A protein surface built from strands and flanked by a helix poses a mixed chemical problem. Backbone groups need hydrogen-bond partners, aliphatic side chains favor burial, and the charged residues among them are costly to strip of water. The target here, the His-Xaa-Ser system protein HxsD from Bartonella, presents such a surface to a nanobody.

Target sequence: MSNRVILEFDCVVYSSTAIQKAAYRAMNFMLVHIDLNEEKIICICEPTSDADNDQFEKAIQEFKKDVLDYSLREKIRDETTPIRNLILGIAFSKTGAGSE

Starting nanobody sequence: QVQLQESGGGLVQAGGSLRLSCAASGHTSSIRVMGWFRQAPGKEREFVGAILLSVGRTSYADSVKDRFTISRDNAKNTVYLEMNNLKPEDTAVYYCAAQKMGRDIYLSEEHFDYWGQGTQVTVSS

Modelled complex:
Amino acid sequence: MSNRVILEFDCVVYSSTAIQKAAYRAMNFMLVHIDLNEEKIICICEPTSDADNDQFEKAIQEFKKDVLDYSLREKIRDETTPIRNLILGIAFSKTGAGSE
Amino acid sequence: QVQLQESGGGLVQAGGSLRLSCAASGHTSSIRVMGWFRQAPGKEREFVGAILLSVGRTSYADSVKDRFTISRDNAKNTVYLEMNNLKPEDTAVYYCAAQKMGRDIYLSEEHFDYWGQGTQVTVSS
């Protein structure tokens, strides 16, 4: 039971959504318990019964990479959201949904 | 540096309760987690539980989960180990330990930087 690892993520930099996606991908080799407070997202990671020490350590490193990757993708998506909303607005205008 | 001092150990009957204290002094702002380990005679030192000082989140070994509780008093730089429903197999020297600042917190013994001198807990049947 001394195999648990605690990771802290700053809420300003990382999102709970990105962390949840990363935790889901890691679930074959570790369980991630996610705890939120005002400033930090706390992840308590423990290996599954199927994971050996090398698999668990690799899962931790991949989890950290996935959290970064999903967080970056969210930032890129959020920065382009005004353009998507404009495109959707034009499309809805074109449909002529009963307005003449 | 950080110095850790345990207190509250002693002899207790099986089924009883005991509270251990660990006072931290020195550069206490440099530590992130405090925990408890124990070593029974002839056995390796084992993890009991830990508390993350920033938020109070705890983690426990399965053997003591539901019986032991760790809490903190930030004003006194002190953590406590409340031990309930004690069993003879809980007899051990209990050590307080702490990790200094870092990115990852591993709860294995080799990642703890500061150690107390230990306090004896003896549970009689």

All structures and binding effects are computed estimates, untested by experiment. Numbering is sequential along each chain and follows no antibody scheme. Every swap is in the binder, and each variant is compared with the parent sequence, the best design up to that point.

In the computational screen, I105W with S108R, both in CDR3, is predicted to strengthen binding. The starting nanobody has no reliable placement on the target. Now W105 lies against target I6 and E8, its backbone hydrogen-bonded to that of I6, while R108 rests on target M1. The broad indole may help seat the loop along the strand, though the swaps are not separated. Both enter the parent sequence.

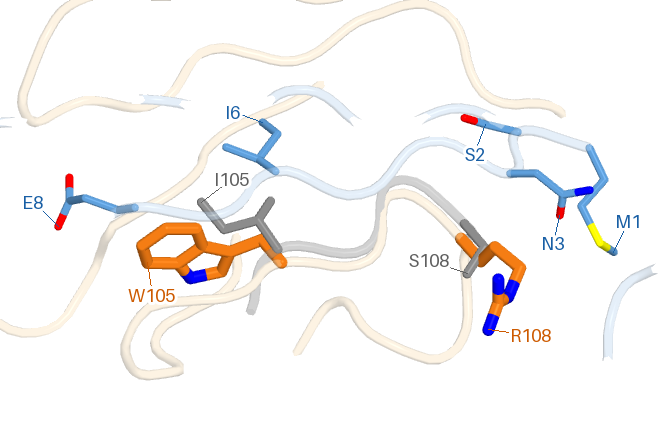
I105W and S108R near target M1, I6 and E8, with old side chains gray, new ones orange and target residues blue. Each close-up shows one of several predicted models, with close polar atoms joined by dashes; the description keeps to bonds found in a majority of the models.

For W105R, the predicted verdict is a heavy loss. The model no longer settles on a bound arrangement. Arginine could in principle pair with target E8, but it probably cannot replace the flat ring that covers both E8 and I6. Tryptophan stays.

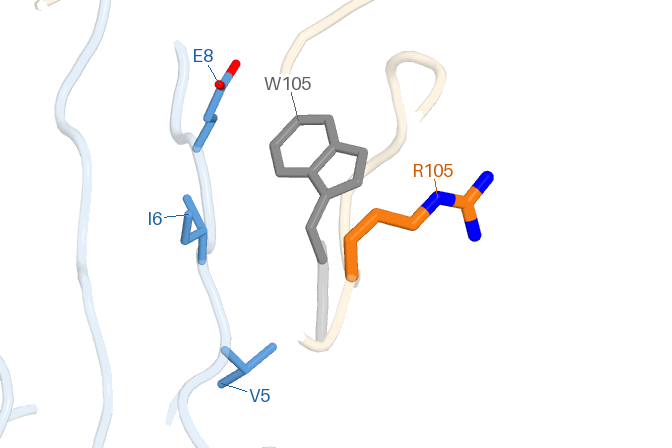
W105R beside target V5, I6 and E8.

Combining L52F in CDR2 with Y106W makes the modeled hold far looser. In the parent, L52 contacts target I42, while Y106 lies against target V5 and E57 and hydrogen-bonds to E57 and Q61. The variant cannot be placed reliably and is dropped. Added bulk at either position, or the missing hydroxyl, could be responsible.

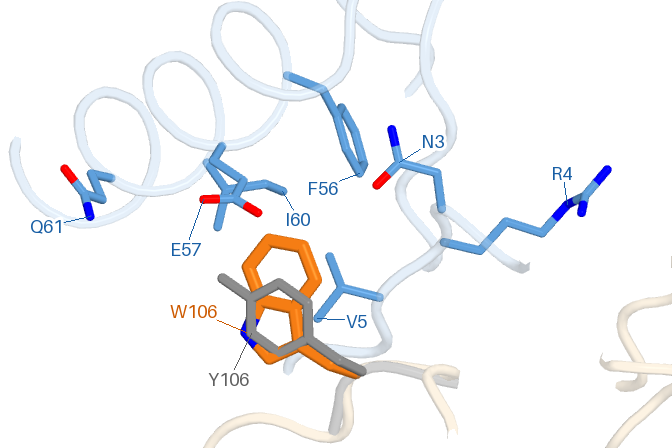
Y106W among target V5, E57, I60 and Q61.

Following Y106H and L107D, the complex is predicted to be much less stable, with no dependable geometry. Binder L107 normally pairs its backbone with target R4 and leans on R4 and I6. Aspartate would bring charge to that nonpolar contact, and histidine has less reach than tyrosine. Either may hurt, and neither is kept.

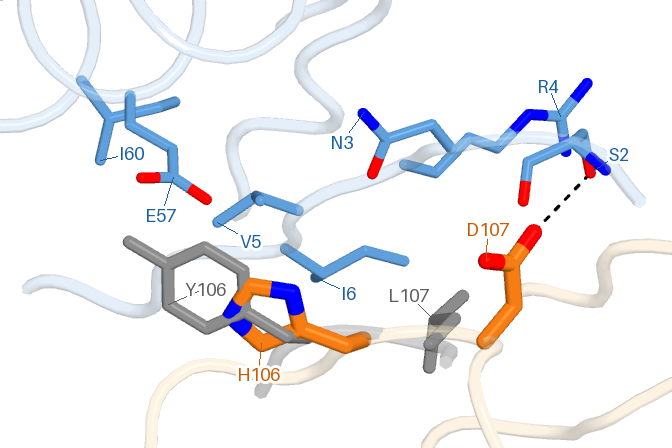
Y106H and L107D near target R4, V5, I6 and E57.

L52R with Y106Q is predicted to weaken binding greatly. No clear binding mode survives. One swap puts a charge where leucine meets target I42, and the other removes the ring that meets target V5. Both plausibly sacrifice nonpolar contact, and the parent sequence stands.

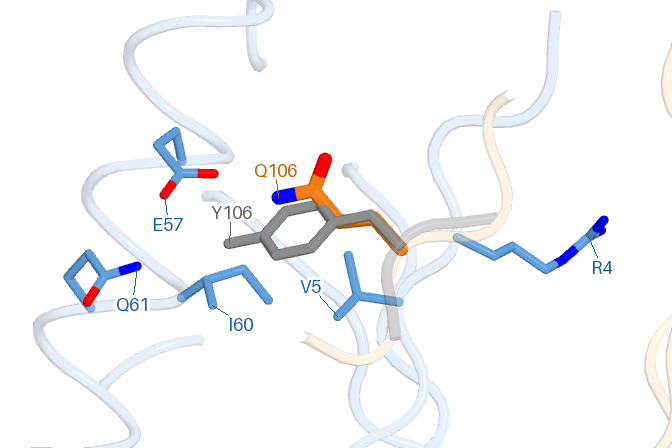
Y106Q, laid onto the parent's pose, near target V5, E57 and Q61.

For R57I in CDR2, the computed verdict is a gain. Arginine forms a salt bridge with target D35 and touches I42 and I44; isoleucine simply nestles against D35 and I42. An exposed ion pair often yields little after desolvation, so a compact, less flexible side chain may be the better bargain. The swap is retained.

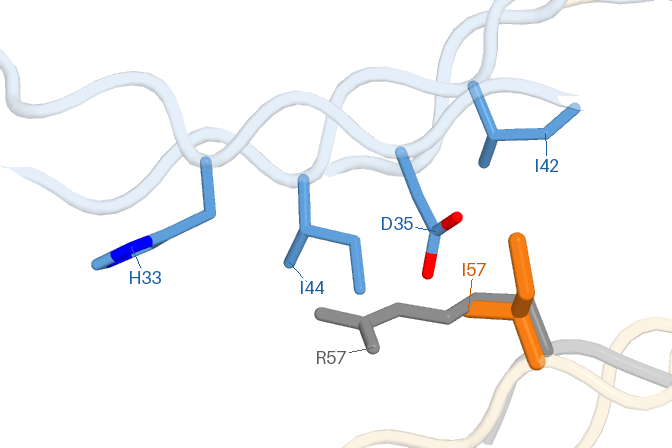
R57I beside target D35, I42 and I44.

With L52I, I57F, S59T and L107M together, the expected hold is far looser. I52 shifts from target I42 to I6, F57 adds target I44, and T59 leaves I44 for I6 and a hydrogen bond to target R4. M107 preserves leucine's contacts. Elsewhere, binder R108 gains a salt bridge to target E57, but binder V55 loses target I42, and binder R103 loses its backbone bond and salt bridge to target E8. Those losses may outweigh the additions, and the set is discarded.

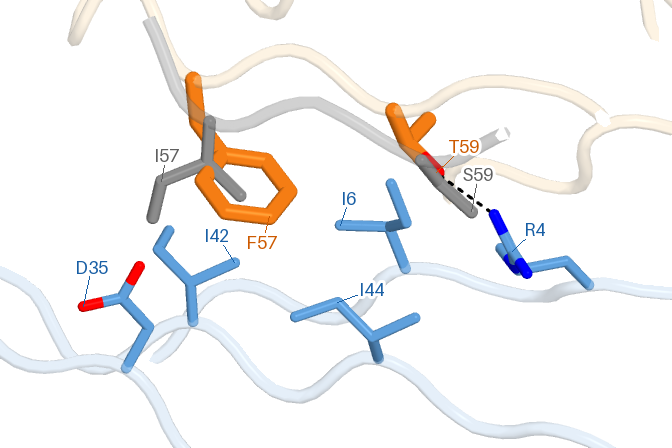
I57F and S59T near target R4, I6, D35, I42 and I44.

Following D104M in CDR3, the modeled complex is more stable. Aspartate touches target L7 and forms a salt bridge with K64. Methionine gives up that pairing and fits against target V5, L7 and K64. This space between strand and helix appears to reward nonpolar contact, which the lysine's hydrocarbon stem can also supply. M104 joins the parent sequence.

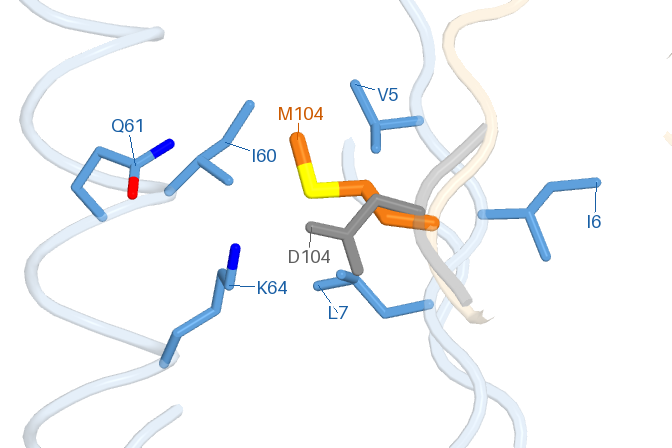
D104M among target V5, L7, I60 and K64.

In the screen, Y106K is predicted to weaken binding sharply. Tyrosine's contact with target V5 and hydrogen bond to E57 give way to an uncertain placement. A positive charge near that glutamate is apparently no substitute for a ring bearing a hydroxyl, so tyrosine remains.

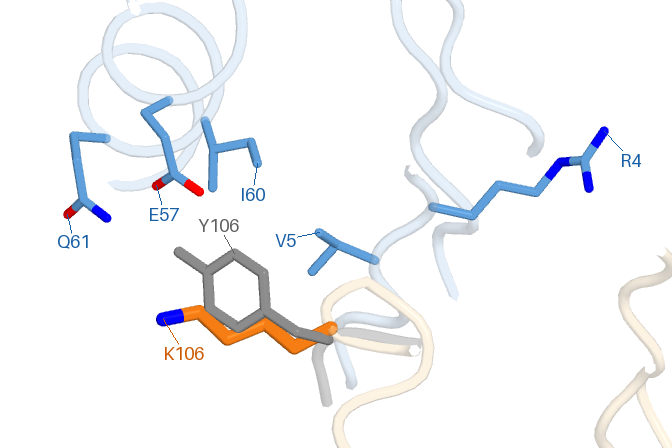
Y106K, superimposed on the parent's pose, near target V5, E57 and Q61.

R103N in CDR3 registers as a large predicted loss. Arginine pairs its backbone with target E8 and forms salt bridges with E8 and D10, despite the nearby positive charge of target K40. Asparagine, short and neutral, leaves the binder without a convincing fit. The acidic pair seems to need a long cation, and R103 is kept.

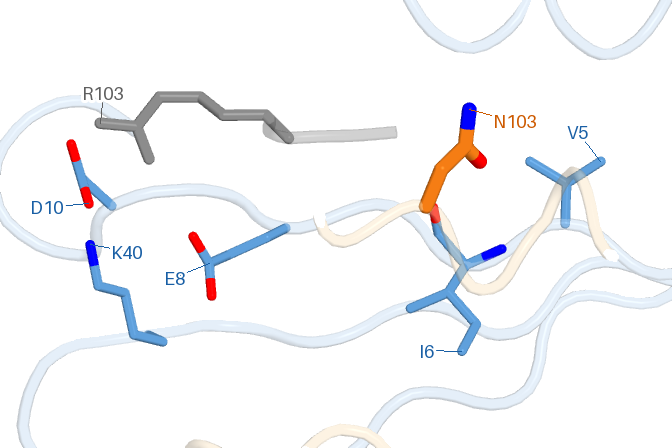
R103N, laid onto the parent's pose, near target E8, D10 and K40.

Pairing S54I in CDR2 with M104L loosens the predicted hold. Serine grazes target E8, whereas isoleucine finds no lasting partner. L104 meets the same target residues as methionine, and binder R32 gains a salt bridge to E8. These contacts do not readily explain the decline. The parent is unchanged.

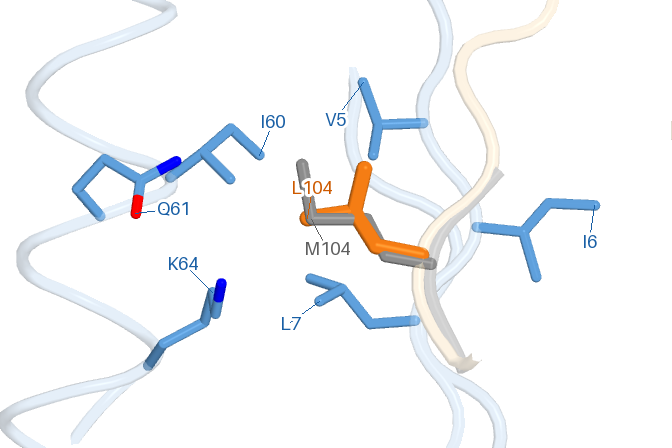
M104L among target V5, L7, I60 and K64.

After V33L in CDR1 and L52H, V55T and S59T in CDR2, the complex is computed to be more stable. L33 brushes target I6, where valine had no steady contact. H52 keeps target I42 and adds a hydrogen bond to E8, while T55 keeps I42 and adds target K40. T59 turns serine's faint contacts into a hydrogen bond with target R4 and packing against I44. Binder R32 also pairs with E8, close to K40. Polar groups that preserve packing may suit this mixed surface, but no swap earns individual credit. All four carry forward.

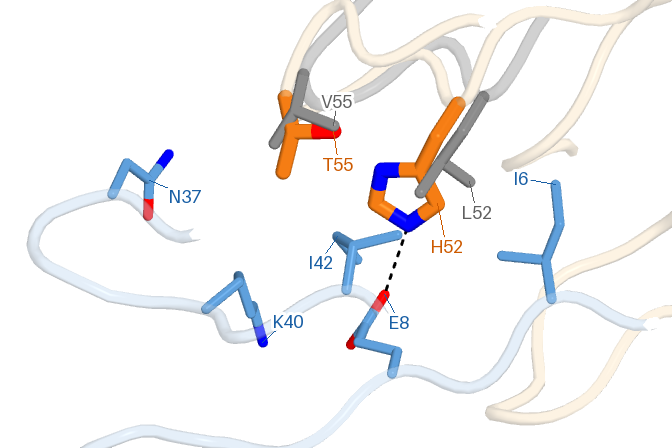
V55T and L52H near target E8, N37, K40 and I42.

R32G in CDR1 is predicted to strengthen binding. Glycine makes no persistent contact, so the salt bridge to target E8 disappears along with the close approach to target K40. Relief of that repulsion may outweigh the lost pairing, although altered loop flexibility could contribute. G32 becomes part of the parent sequence.

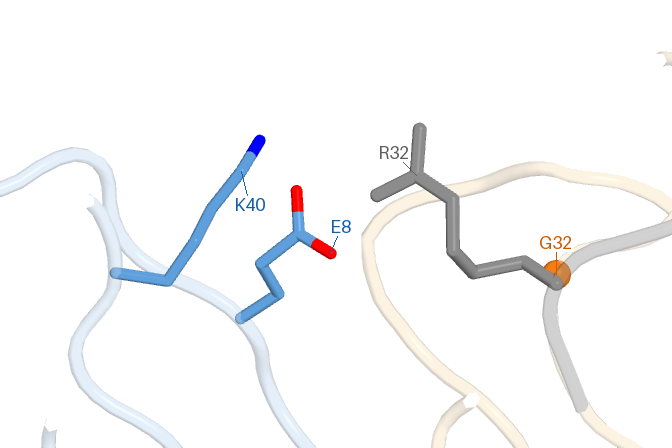
R32G near target E8 and K40.

For H52L with G102I in CDR3, the modeled verdict is a loss. Leucine contacts target I6 and I42 but forfeits histidine's hydrogen bond to E8. Binder position 102 only skims E8 before and after. The missing bond is a plausible but unisolated cause, and both swaps are set aside.

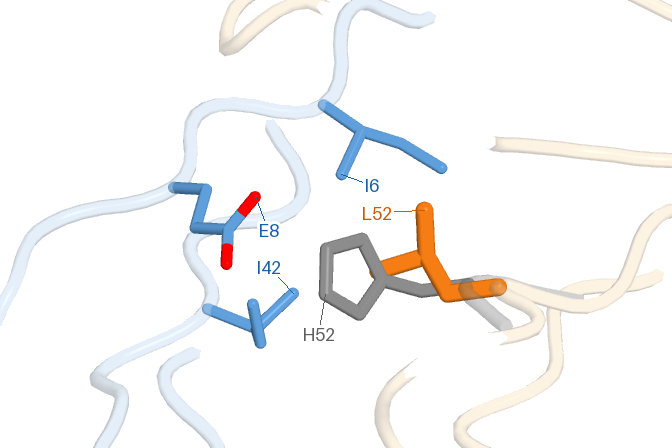
H52L beside target I6, E8 and I42.

With W105D, the predicted hold is far looser, and no trustworthy complex forms. Aspartate removes the ring covering target I6 and E8 and would put a negative charge beside that glutamate. Since arginine also fares badly here, lost ring surface is the likelier shared cause. W105 stays.

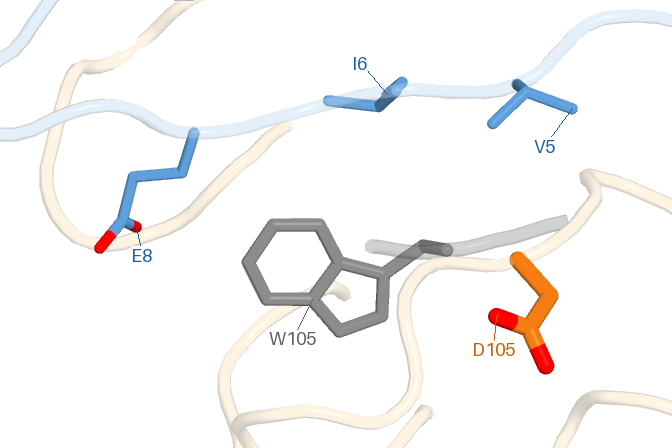
W105D, overlaid on the parent's pose, beside target V5, I6 and E8.

Following T59R, the complex is expected to be much less stable, and its arrangement becomes uncertain. Threonine hydrogen-bonds to target R4 and sits against I44. Arginine may crowd this space and repel R4, so the parent keeps threonine.

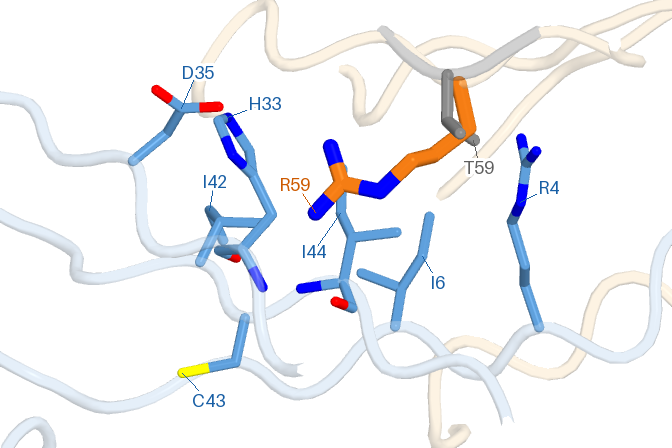
T59R near target R4, I6, D35 and I44.

In the screen, L33I is predicted to leave binding essentially unchanged. Either isomer makes only glancing contact with target I6, which suggests that branching matters little at this fringe position. Leucine is retained.

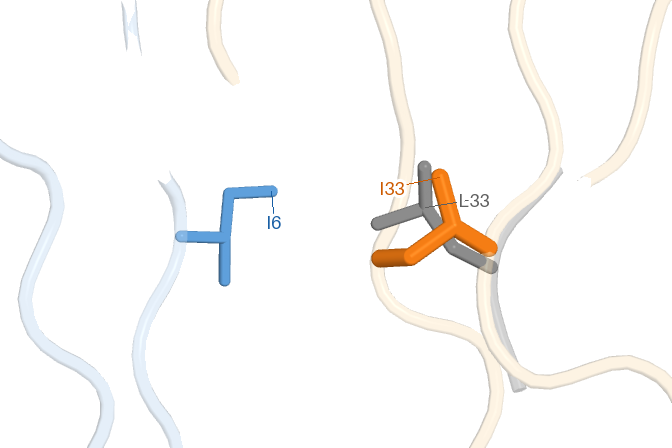
L33I beside target I6.

For S54R, R103K, M104A and W105T together, the predicted verdict is a severe loss, with no credible placement. Parent S54 is marginal, just reaching target E8 and N37. The other swaps alter the cation serving target E8 and D10, shrink the side chain against V5, L7, I60 and K64, and remove the ring over I6. Their separate costs are unknown, and none is adopted.

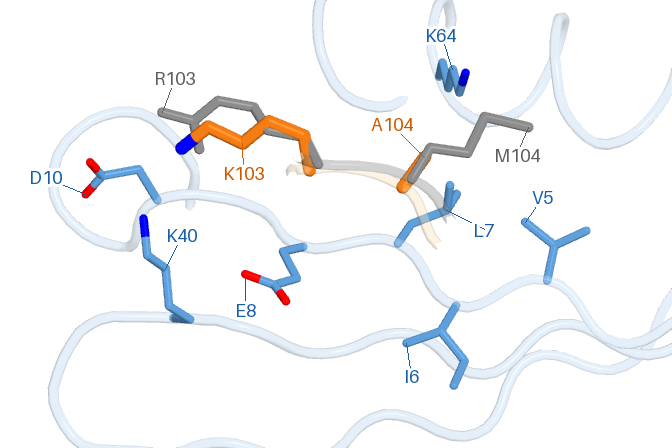
R103K and M104A near target V5, L7, E8, D10 and K64.

The best design overall is the parent sequence established by R32G, which also carries V33L, L52H, V55T, R57I, S59T, D104M, I105W and S108R. It is predicted to bind far better than the start, through a confidently modeled interface.

Final sequence: QVQLQESGGGLVQAGGSLRLSCAASGHTSSIGLMGWFRQAPGKEREFVGAIHLSTGITTYADSVKDRFTISRDNAKNTVYLEMNNLKPEDTAVYYCAAQKMGRMWYLREEHFDYWGQGTQVTVSS

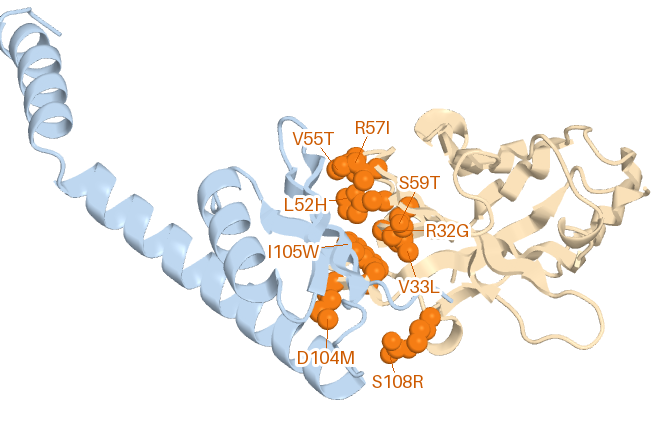
The whole final complex, with the target pale blue, the binder pale orange and side chains that differ from the start as orange spheres.

The predictions favor a CDR3 that runs along the target's strand, with binder positions 103, 105 and 107 pairing backbone to backbone with target E8, I6 and R4. Along that stretch they favor arginine at 103 for target E8 and D10, methionine at 104 between strand and helix, tryptophan at 105 over target I6 and E8, and tyrosine at 106 against target V5 and E57. Leucine at 107 supplies further nonpolar contact, and binder R108 hydrogen-bonds to target N3.

Around this core, the favored CDR2 has modest side chains: isoleucine at 57 and threonine at 55 against target I42, with histidine at 52 and threonine at 59 hydrogen-bonding to target E8 and R4. The support for H52 and T55 comes only from combined swaps. In the binder's framework, F47 meets target S2, and Y60 and D62 engage target R4, though none of these is varied.

The models argue against replacing the CDR3 aromatics with charged residues, making position 103 short and neutral, or placing arginine at 32 or 59, near the target's own cations. A salt bridge alone is no reason to keep a residue: predicted binding improves when those at binder positions 32, 57 and 104 are given up, yet falls steeply when asparagine replaces R103.